# Mutating a minibinder against an aminomethyltransferase folate-binding domain-containing protein

The target was an aminomethyltransferase folate-binding domain-containing protein from Actinomycetota.

Target sequence: MNHKDVVRVTGADTWSFLQSLLSQDVLGMEQGERRSALMLTPQGKVEVLLGVVREGDDALLDTDAGWGEALKDVLSRYKIRTAVEVNLESLGEPPDASSELERIREGTPRMGFDLDSAVIPQEAALEIESVSFTKGCFVGQELVCRIDSRGHVNRHLRLITNSSGITLVKGESLLQDGKVVGEVTSSAPGFALGYVRREVEIGSTLEVSGTVVKVLERPVAT

Starting binder sequence: HPKSWTREELEELAERLFSIVEEGLDDFEYDVYNEDSYYELDDPEDNVETLTKLSFRNQLYVIAQINPGITEEDIDYMLDIMMDKFKKR

Here is the predicted structure of the unmutated complex.
């Protein structure tokens, strides 16, 4: 079962429209090729994480189930004198427990859990696969680039594990020596994702409501 | 020849783009001035006004890429409108 919503973009201006809005370079995509991309706020925050697939002259945009309408709406805000149509084509099923365990164990972030408009791409390492720094202008580019060149992030999305197989609760504080250093954003038996202060070293032991946990790097998709 | 944009059309466009940027301004202002925020900008000259102006200019260039006929003068005109609205909020 597919756990993605799909938005279809059609019309003569499809690819120039998407190229100007999305963080990813999508010009020259081959048939059936998928690239990861972001629709950013003007302040460079994550609005929607999506995949782009070329199908004929059309673009299929996939995103986490429940976020297809948001993707359609955010793209439509920039449709002014362009020859495009943006349509929510299909809805995915919400993920089940086994697919959530796999996602979290791999460290893959999810819209509405690990990602929302308070997150900048660098906090979740999304710039590596979802942002082209060599393409022309896109929404949120100036501020993302300035943060990247003249700033830094103070939190990183990390894999949080416990050997007891316990399922942590979203929103719980991650403690180091009694001090709050982060927050859980996704959870499954024995595995969680959470934002952790940059000062916390990989391999460190933290506590969540009395449960001892370990902070790890998220596996990187290849 | 791309169709030119009337002054009235440019004003409506500037209002629309301002509204989009404005949605995130309160949170952005908090992030810039809060020492416990989740990111930092290392240049003390990077304040909310400066960064907001860059955001407006970024938006204007994005729109100009997908809507032929918007000139550099049109962009300057719209930027002035958006900055005036920002300063009055």

Everything said here about structures and binding comes from computational prediction rather than measurement.

## Step 1: K3R/R16H/I20K/Y39F

The starting binder was the first template. Its Lys3 grazed target Arg81, and in helix 1, Arg16 hydrogen-bonded to the target's Arg77 backbone while Ile20 rested on target Pro42, Arg77 and Tyr78. Tyr39, in the binder's strand, lay against target Ile120 and Ile147.

Predicted affinity decreased, and the template stayed. Binder Phe39 added target Leu143 and Val153, but His16 disengaged and Lys20 kept only target Arg77. Lysine probably suited that partly hydrophobic, partly positive patch poorly, though no mutation was tested alone.

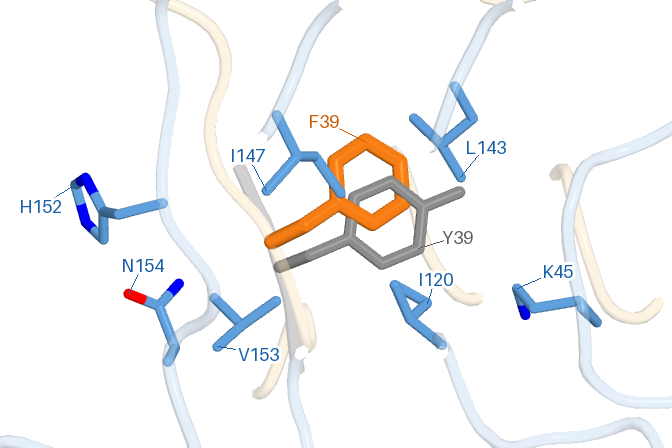
Y39F near target Ile120, Leu143, Ile147 and Val153, with the old side chain gray, the new one orange and target residues blue. Dashes in these pictures mark polar contacts in a single prediction; the text follows the consensus of the predictions, so the two can differ.

## Step 2: E9L/Y38K/E40A/V62I

Binder Glu9 formed a salt bridge with target Arg81, loop residue Tyr38 leaned on target Glu123 and Arg155, and Glu40 bonded to target His152. In binder helix 2, Val62 touched target Ser20 and Cys137 to Val139.

The set was predicted to weaken binding and was dropped. The salt bridge disappeared, binder Ala40 kept only its backbone bond, and Ile62 lost target Cys137. Binder Lys38 sat near target Arg155, so repulsion may have contributed.

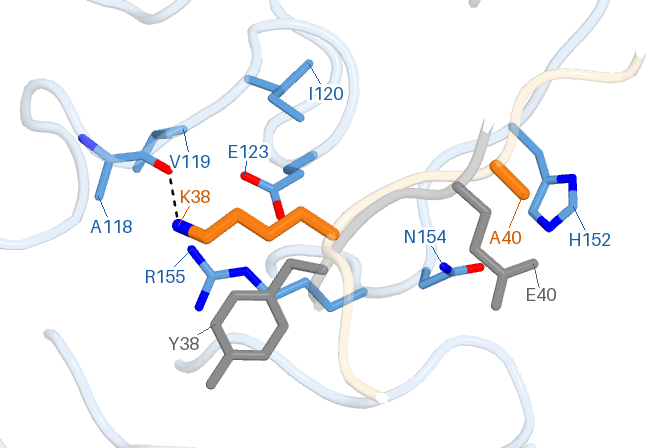
Y38K/E40A with target Glu123, His152, Asn154 and Arg155.

## Step 3: V21A/Y38H

Binder Val21 touched target Pro42 and bonded through its backbone to target Gln43. Binder Tyr38, besides its side-chain packing, paired its backbone with target Asn154.

The modelled interface improved, and this became the template. Binder Ala21 preserved valine's contacts. His38 retained the backbone pairing, left target Arg155, met target Ile120, and hydrogen-bonded to target Glu123 and the Ala118 backbone. A compact ring that can donate hydrogen bonds plausibly suited these acceptors, although the two mutations were not separated.

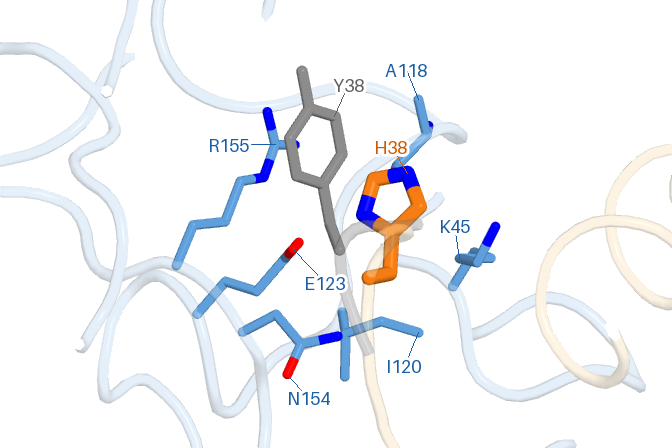
Y38H among target Ala118, Ile120, Glu123, Asn154 and Arg155.

## Step 4: K3E/S55A

Binder Lys3 lay against the like-charged target Arg81, and Ser55 in helix 2 hydrogen-bonded to the target's Pro42 backbone.

Predicted affinity was essentially unchanged, so neither mutation was kept. Binder Glu3 found no stable partner, and Ala55 only brushed the proline. New bonds from binder Asn58 to the target's Gly140 and Gln141 backbone may have offset the missing hydroxyl.

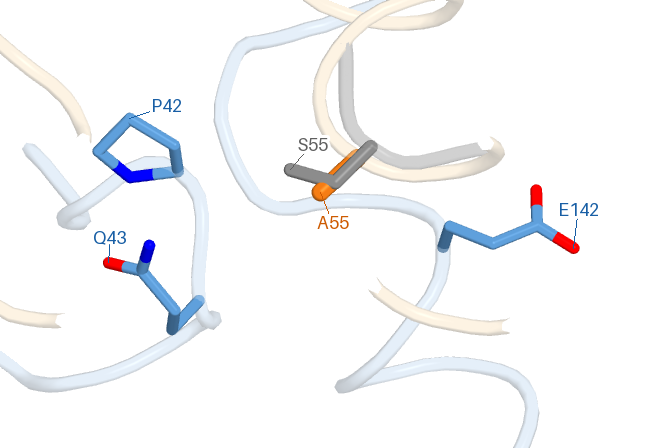
S55A beside target Pro42, Gln43 and Glu142.

## Step 5: E9M/D36E

Binder Glu9 paired with target Arg81, while the backbone of loop residue Asp36 bonded to target Arg197.

The predicted effect was neutral, and the template stood. Both replacements only skimmed their target arginines, suggesting that neither interaction was essential.

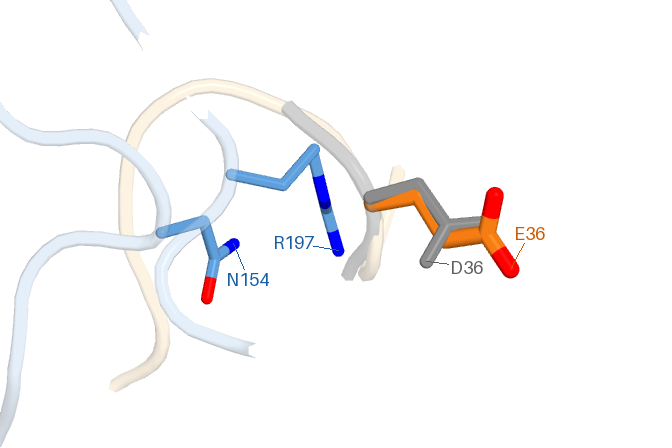
D36E with target Asn154 and Arg197.

## Step 6: W5Q/E9Q/V62H/N67Q

Binder Trp5, Glu9 and Asn67 all engaged target Arg81, through packing, charge and a bond to its backbone, respectively. Binder Val62 lay between target Ser20 and the Cys137 loop.

The modelled interface held level, and the mutations were set aside. Binder Gln5 hydrogen-bonded to target Arg81, Gln9 hardly reached it, and Gln67 bonded to the target's Ile80 backbone. Binder His62 exchanged the loop for target Phe17, Leu21 and Tyr78, and hydrogen-bonded to target Ser20. Gains and losses apparently balanced.

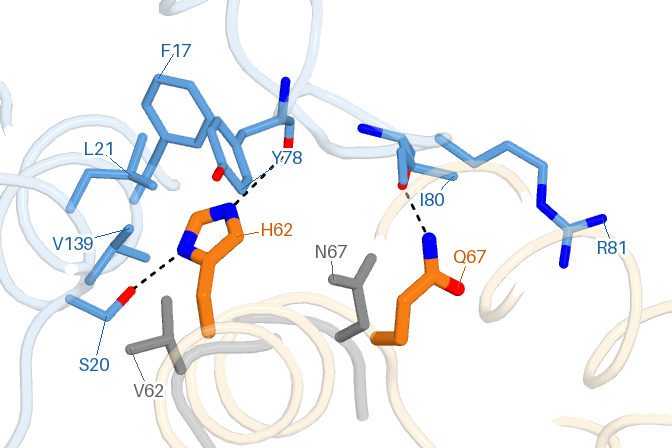
V62H/N67Q with target Phe17, Ser20, Leu21, Tyr78 and Ile80.

## Step 7: K3D/Q65I

Binder Lys3 again lay beside target Arg81, and Gln65 in helix 2 hydrogen-bonded to target Ser20.

Predicted affinity hardly moved, leaving the template in place. Binder Asp3 made no lasting contact, and Ile65 only grazed target Ser20 and Cys137. The glutamine's bond seemed dispensable, unless removing the charge repulsion masked its loss.

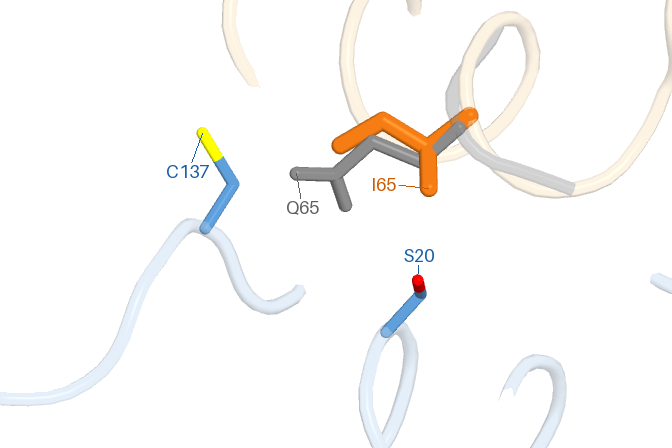
Q65I near target Ser20 and Cys137.

## Step 8: F28Y/L54M

Binder Phe28 in helix 1 rested on target Gln43, and Leu54 in helix 2 on target Glu142.

The pair was predicted to leave binding much as it was and was not adopted. Both conservative replacements kept their partners. Binder Tyr28 added a bond to the target's Gln43 backbone, perhaps worth little because a hydroxyl must give up water to form it.

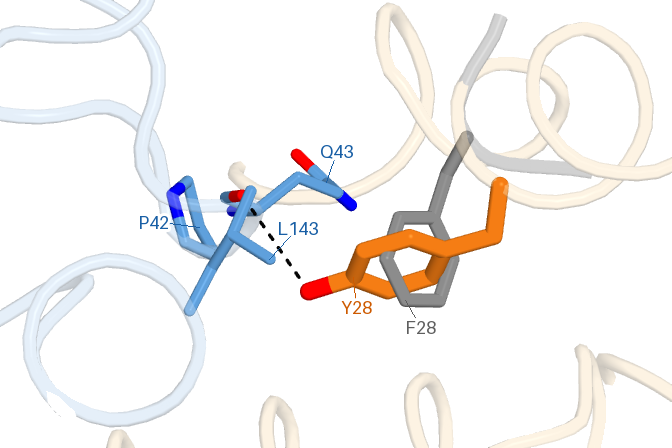
F28Y with target Pro42, Gln43 and Leu143.

## Step 9: A21T/E40Q

Binder Ala21 met target Pro42 and Gln43. Binder Glu40 paired its backbone with target His152 and lay against His152 and Asn154.

There was no appreciable predicted effect, so the template remained. Binder Thr21 reproduced alanine's contacts, and Gln40 held target His152 while releasing Asn154. The strand pairing apparently needed no negative charge here.

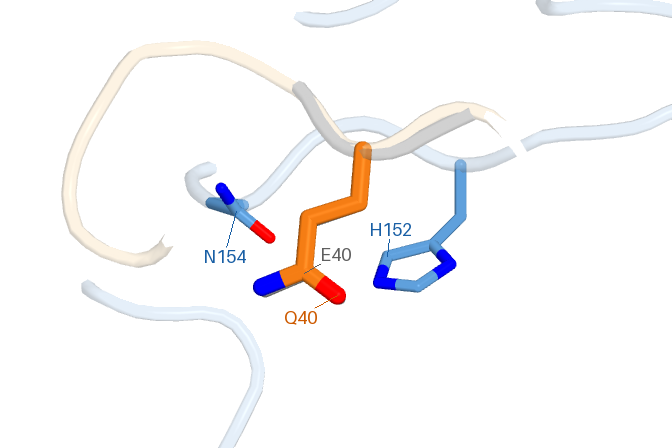
E40Q beside target His152 and Asn154.

## Step 10: E23D/E35D

Binder Glu23 in helix 1 formed a salt bridge with target Arg77, and the backbone of loop residue Glu35 bonded to target Asn154.

Shortening both left predicted affinity about the same, and neither was retained. Binder Asp35 kept the backbone bond. Asp23 lost its partner, presumably through shorter reach, so that salt bridge seemed to contribute little.

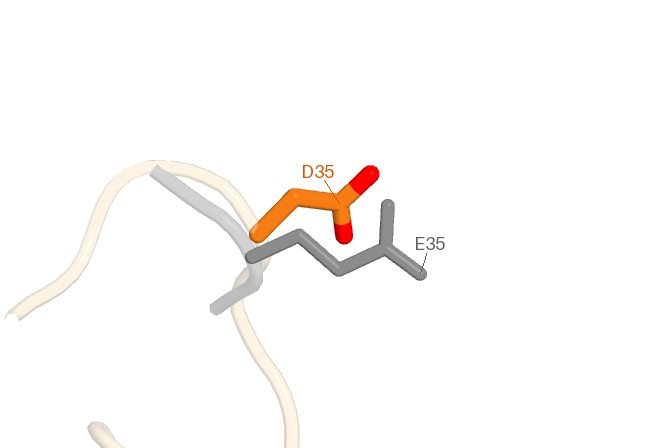
E35D, with no target residue close enough to draw.

## Step 11: I20M/E40N/N58L/V62F

Binder Ile20 covered target Pro42, Arg77 and Tyr78, and Glu40 paired with target His152. In binder helix 2, Asn58 bonded to the target's Phe138 backbone, and Val62 nestled against that loop and target Ser20.

Predicted affinity fell sharply, and the set was discarded. Binder Asn40 preserved the pairing, but Met20 lost target Pro42. Leu58 touched target Cys137 and Gln141 with no side-chain donor to offer, and Phe62 retained only target Val139. Losing a polar anchor while adding a bulky, nonpolar ring probably unseated the helix from this loop, although the blame cannot be divided.

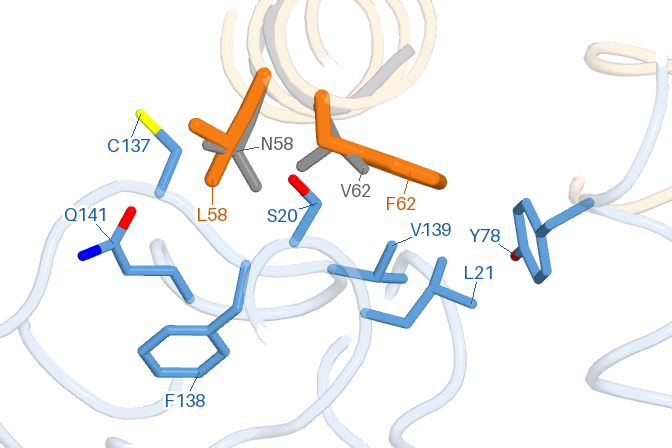
N58L/V62F near target Ser20, Cys137, Phe138, Val139 and Gln141.

## Step 12: I20Q/G24Q/H38S/Q59V

Binder Ile20 and Gln59 both touched target Pro42, Gly24 skimmed target Gln43, and His38 bonded to target Ala118 and Glu123.

The modelled interface deteriorated, so the template was kept. Binder Gln24 reached target Thr41, Lys45 and Ser117, and Val59 moved onto target Tyr78 and Val139. However, binder Gln20 held only target Arg77, and Ser38 only its backbone pairing. Losing the proline packing and the histidine's bonds likely outweighed the gains.

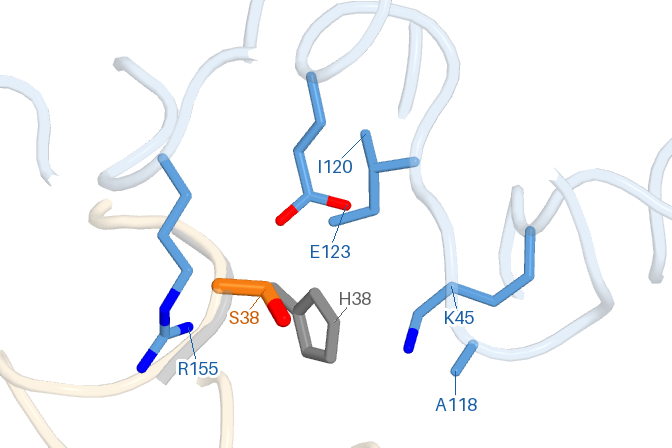
H38S with target Ala118, Ile120, Glu123 and Arg155.

## Step 13: L25V/E40Q

Binder Leu25 in helix 1 made glancing contact with target Gln43, and Glu40 lay along target His152 and Asn154.

Predicted affinity stayed level, and the template was unchanged. Binder Val25 was as peripheral as leucine, and Gln40 again kept target His152, supporting the idea that its charge was optional.

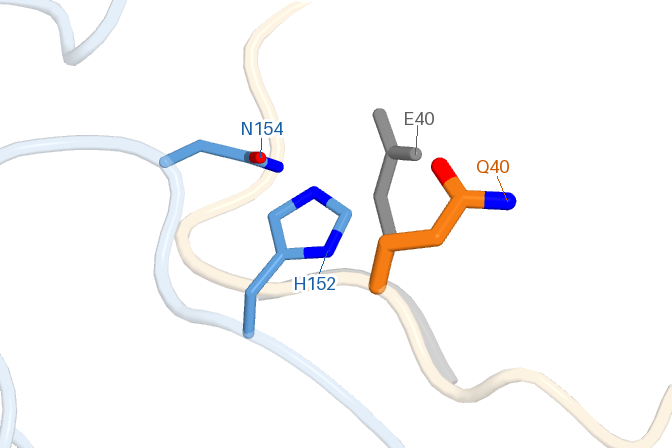
E40Q with target His152 and Asn154.

## Step 14: K3E/E35P/S37G/G69A

Binder Lys3 faced target Arg81, the backbones of Glu35 and Ser37 bonded to target Asn154, and loop residue Gly69 had no regular partner.

These mutations were predicted to strengthen binding and formed the new template. Binder Pro35 and Gly37 kept the backbone bonds, Glu3 and Ala69 made no stable contact, and Phe28 gained target Leu143. The contacts did not clearly explain the result. Proline's rigidity and glycine's conformational freedom may have helped shape the loop, while K3E removed a repulsion but had brought no predicted gain in step 4.

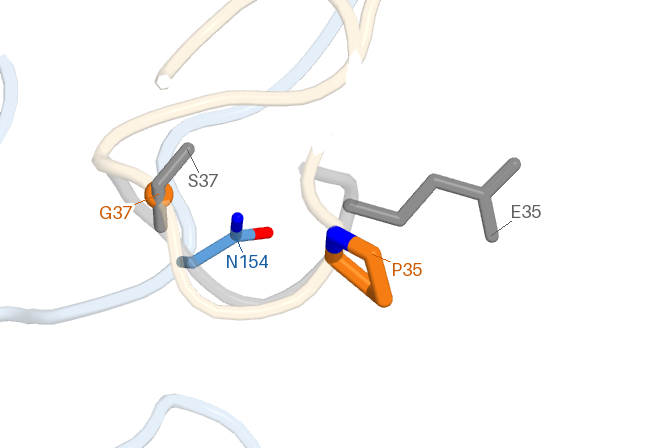
E35P/S37G beside target Asn154.

## Step 15: P35L/G37I/E40L/L41R

Binder Pro35 and Gly37 bonded to target Asn154, Glu40 paired with target His152, and its strand neighbour Leu41 rested on target Arg146 and Ile147.

The predicted effect was negative, and the template stayed. Binder Leu35 moved onto target Val153 and Ile37 onto target Leu143 and Arg146, while Leu40 and Arg41 disengaged. Binder His38 also lost its bonds to target Ala118 and Glu123. The segment seemed to have shifted, perhaps because isoleucine could not adopt glycine's conformation or arginine disfavored the positive surface.

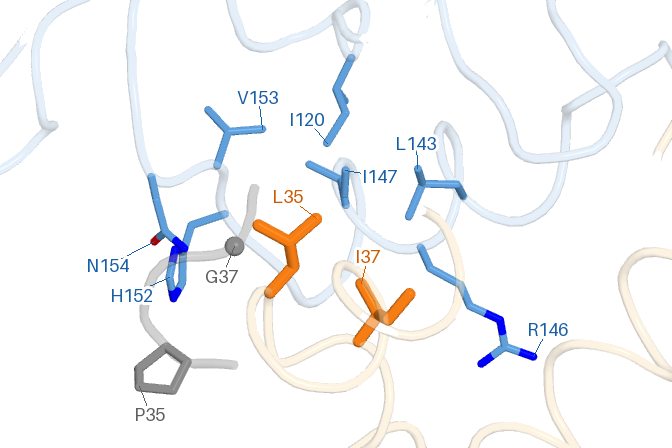
P35L/G37I near target Leu143, Arg146, Val153 and Asn154, with the old binder laid onto the new pose.

## Step 16: S4P/N67A

Binder Ser4 brushed target Arg81, and Asn67, just beyond helix 2, bonded to the target's Ile80 backbone.

The modelled interface was comparable, and the pair was not carried forward. Binder Pro4 made no lasting contact, while Ala67 packed against target Ile80, possibly compensating for the lost bond.

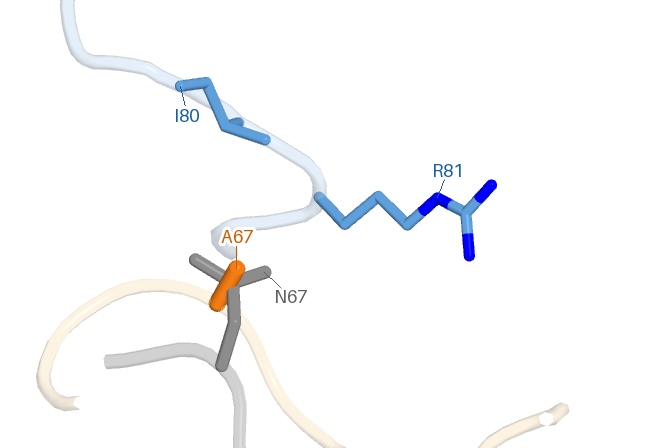
N67A near target Ile80 and Arg81.

## Step 17: E23Y/F28Q/D46P/L54Y

Binder Glu23 and loop residue Asp46 formed salt bridges with target Arg77 and Arg146, respectively. Binder Phe28 touched target Gln43 and Leu143, and Leu54 touched target Glu142.

Predicted affinity was lower, and the set was dropped. Binder Tyr54 kept its partner, but Tyr23 scarcely reached the target, and Gln28 and Pro46 lost contact. Because position 23 had given up its bridge harmlessly in step 10, losing the aromatic packing or the Asp46 bridge seemed likelier causes.

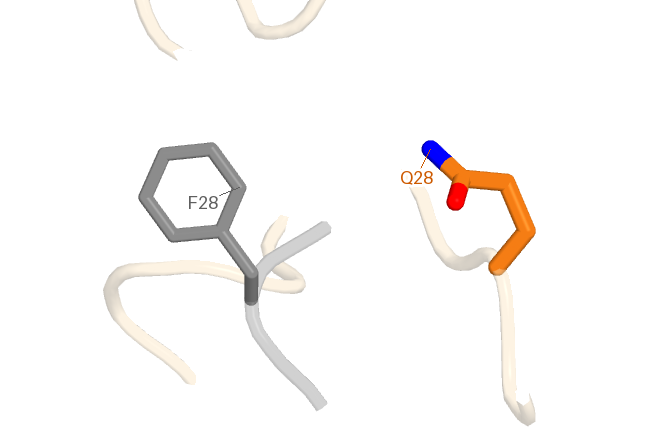
F28Q, with the old binder laid onto the new pose and no target residue close enough to draw.

## Step 18: H1G/W5F

Binder His1 had no stable partner, and Trp5 in the N-terminal loop lay on target Ile80 and Arg81.

The predicted effect was negligible, so the template stood. Binder Gly1 remained free and Phe5 kept the same partners, suggesting that the smaller ring sufficed.

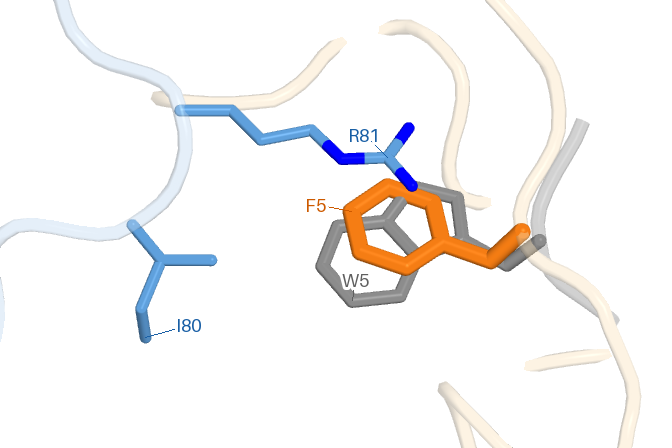
W5F against target Ile80 and Arg81.

## The final design and what the target wants

The best design came from step 14 and carried K3E/V21A/E35P/S37G/Y38H/G69A. Its modelled interface was confident, and its predicted affinity was higher than the starting binder's.

Final binder sequence: HPESWTREELEELAERLFSIAEEGLDDFEYDVYNPDGHYELDDPEDNVETLTKLSFRNQLYVIAQINPAITEEDIDYMLDIMMDKFKKR

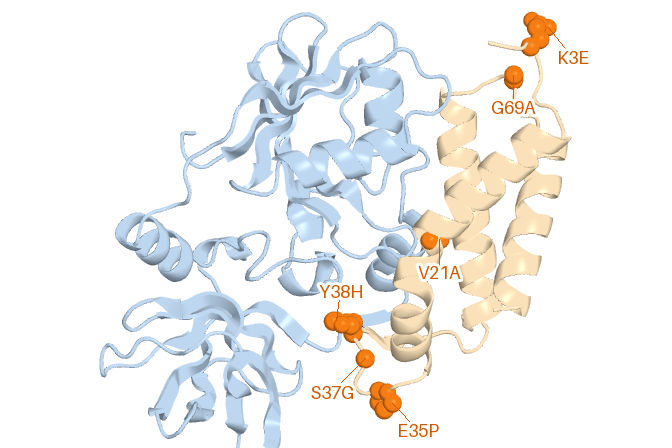
The final complex, with the target pale blue, the binder pale orange and side chains that differ from the start as orange spheres.

The predictions favored a binder whose loop and strand paired with the target's backbone at Arg150, His152 and Asn154. Both predicted gains included changes in that loop, which ended with Pro35, Gly37 and a His38 that bonded to target Ala118 and Glu123. On the binder's strand, Tyr39 and Leu41 covered target Ile147, while position 40 accepted glutamate or glutamine.

In the binder's helices, the predictions favored hydrophobic Ile20 over target Pro42 and Tyr78, an aromatic at 28 near target Gln43, and Asn58 bonding to the target's Phe138 backbone. Position 62 accommodated valine or a hydrogen-bonding histidine. Binder Asp46 supplied an acidic partner for target Arg146, whereas the salt bridges from Glu9 and Glu23 appeared expendable.

The predictions argued against replacing binder Ile20, putting lysine or serine at 38, adding bulk at 37 with a positive charge at 41, and especially combining Leu58 with Phe62. Each came with other mutations, so these are cautions about combinations more than verdicts on single residues.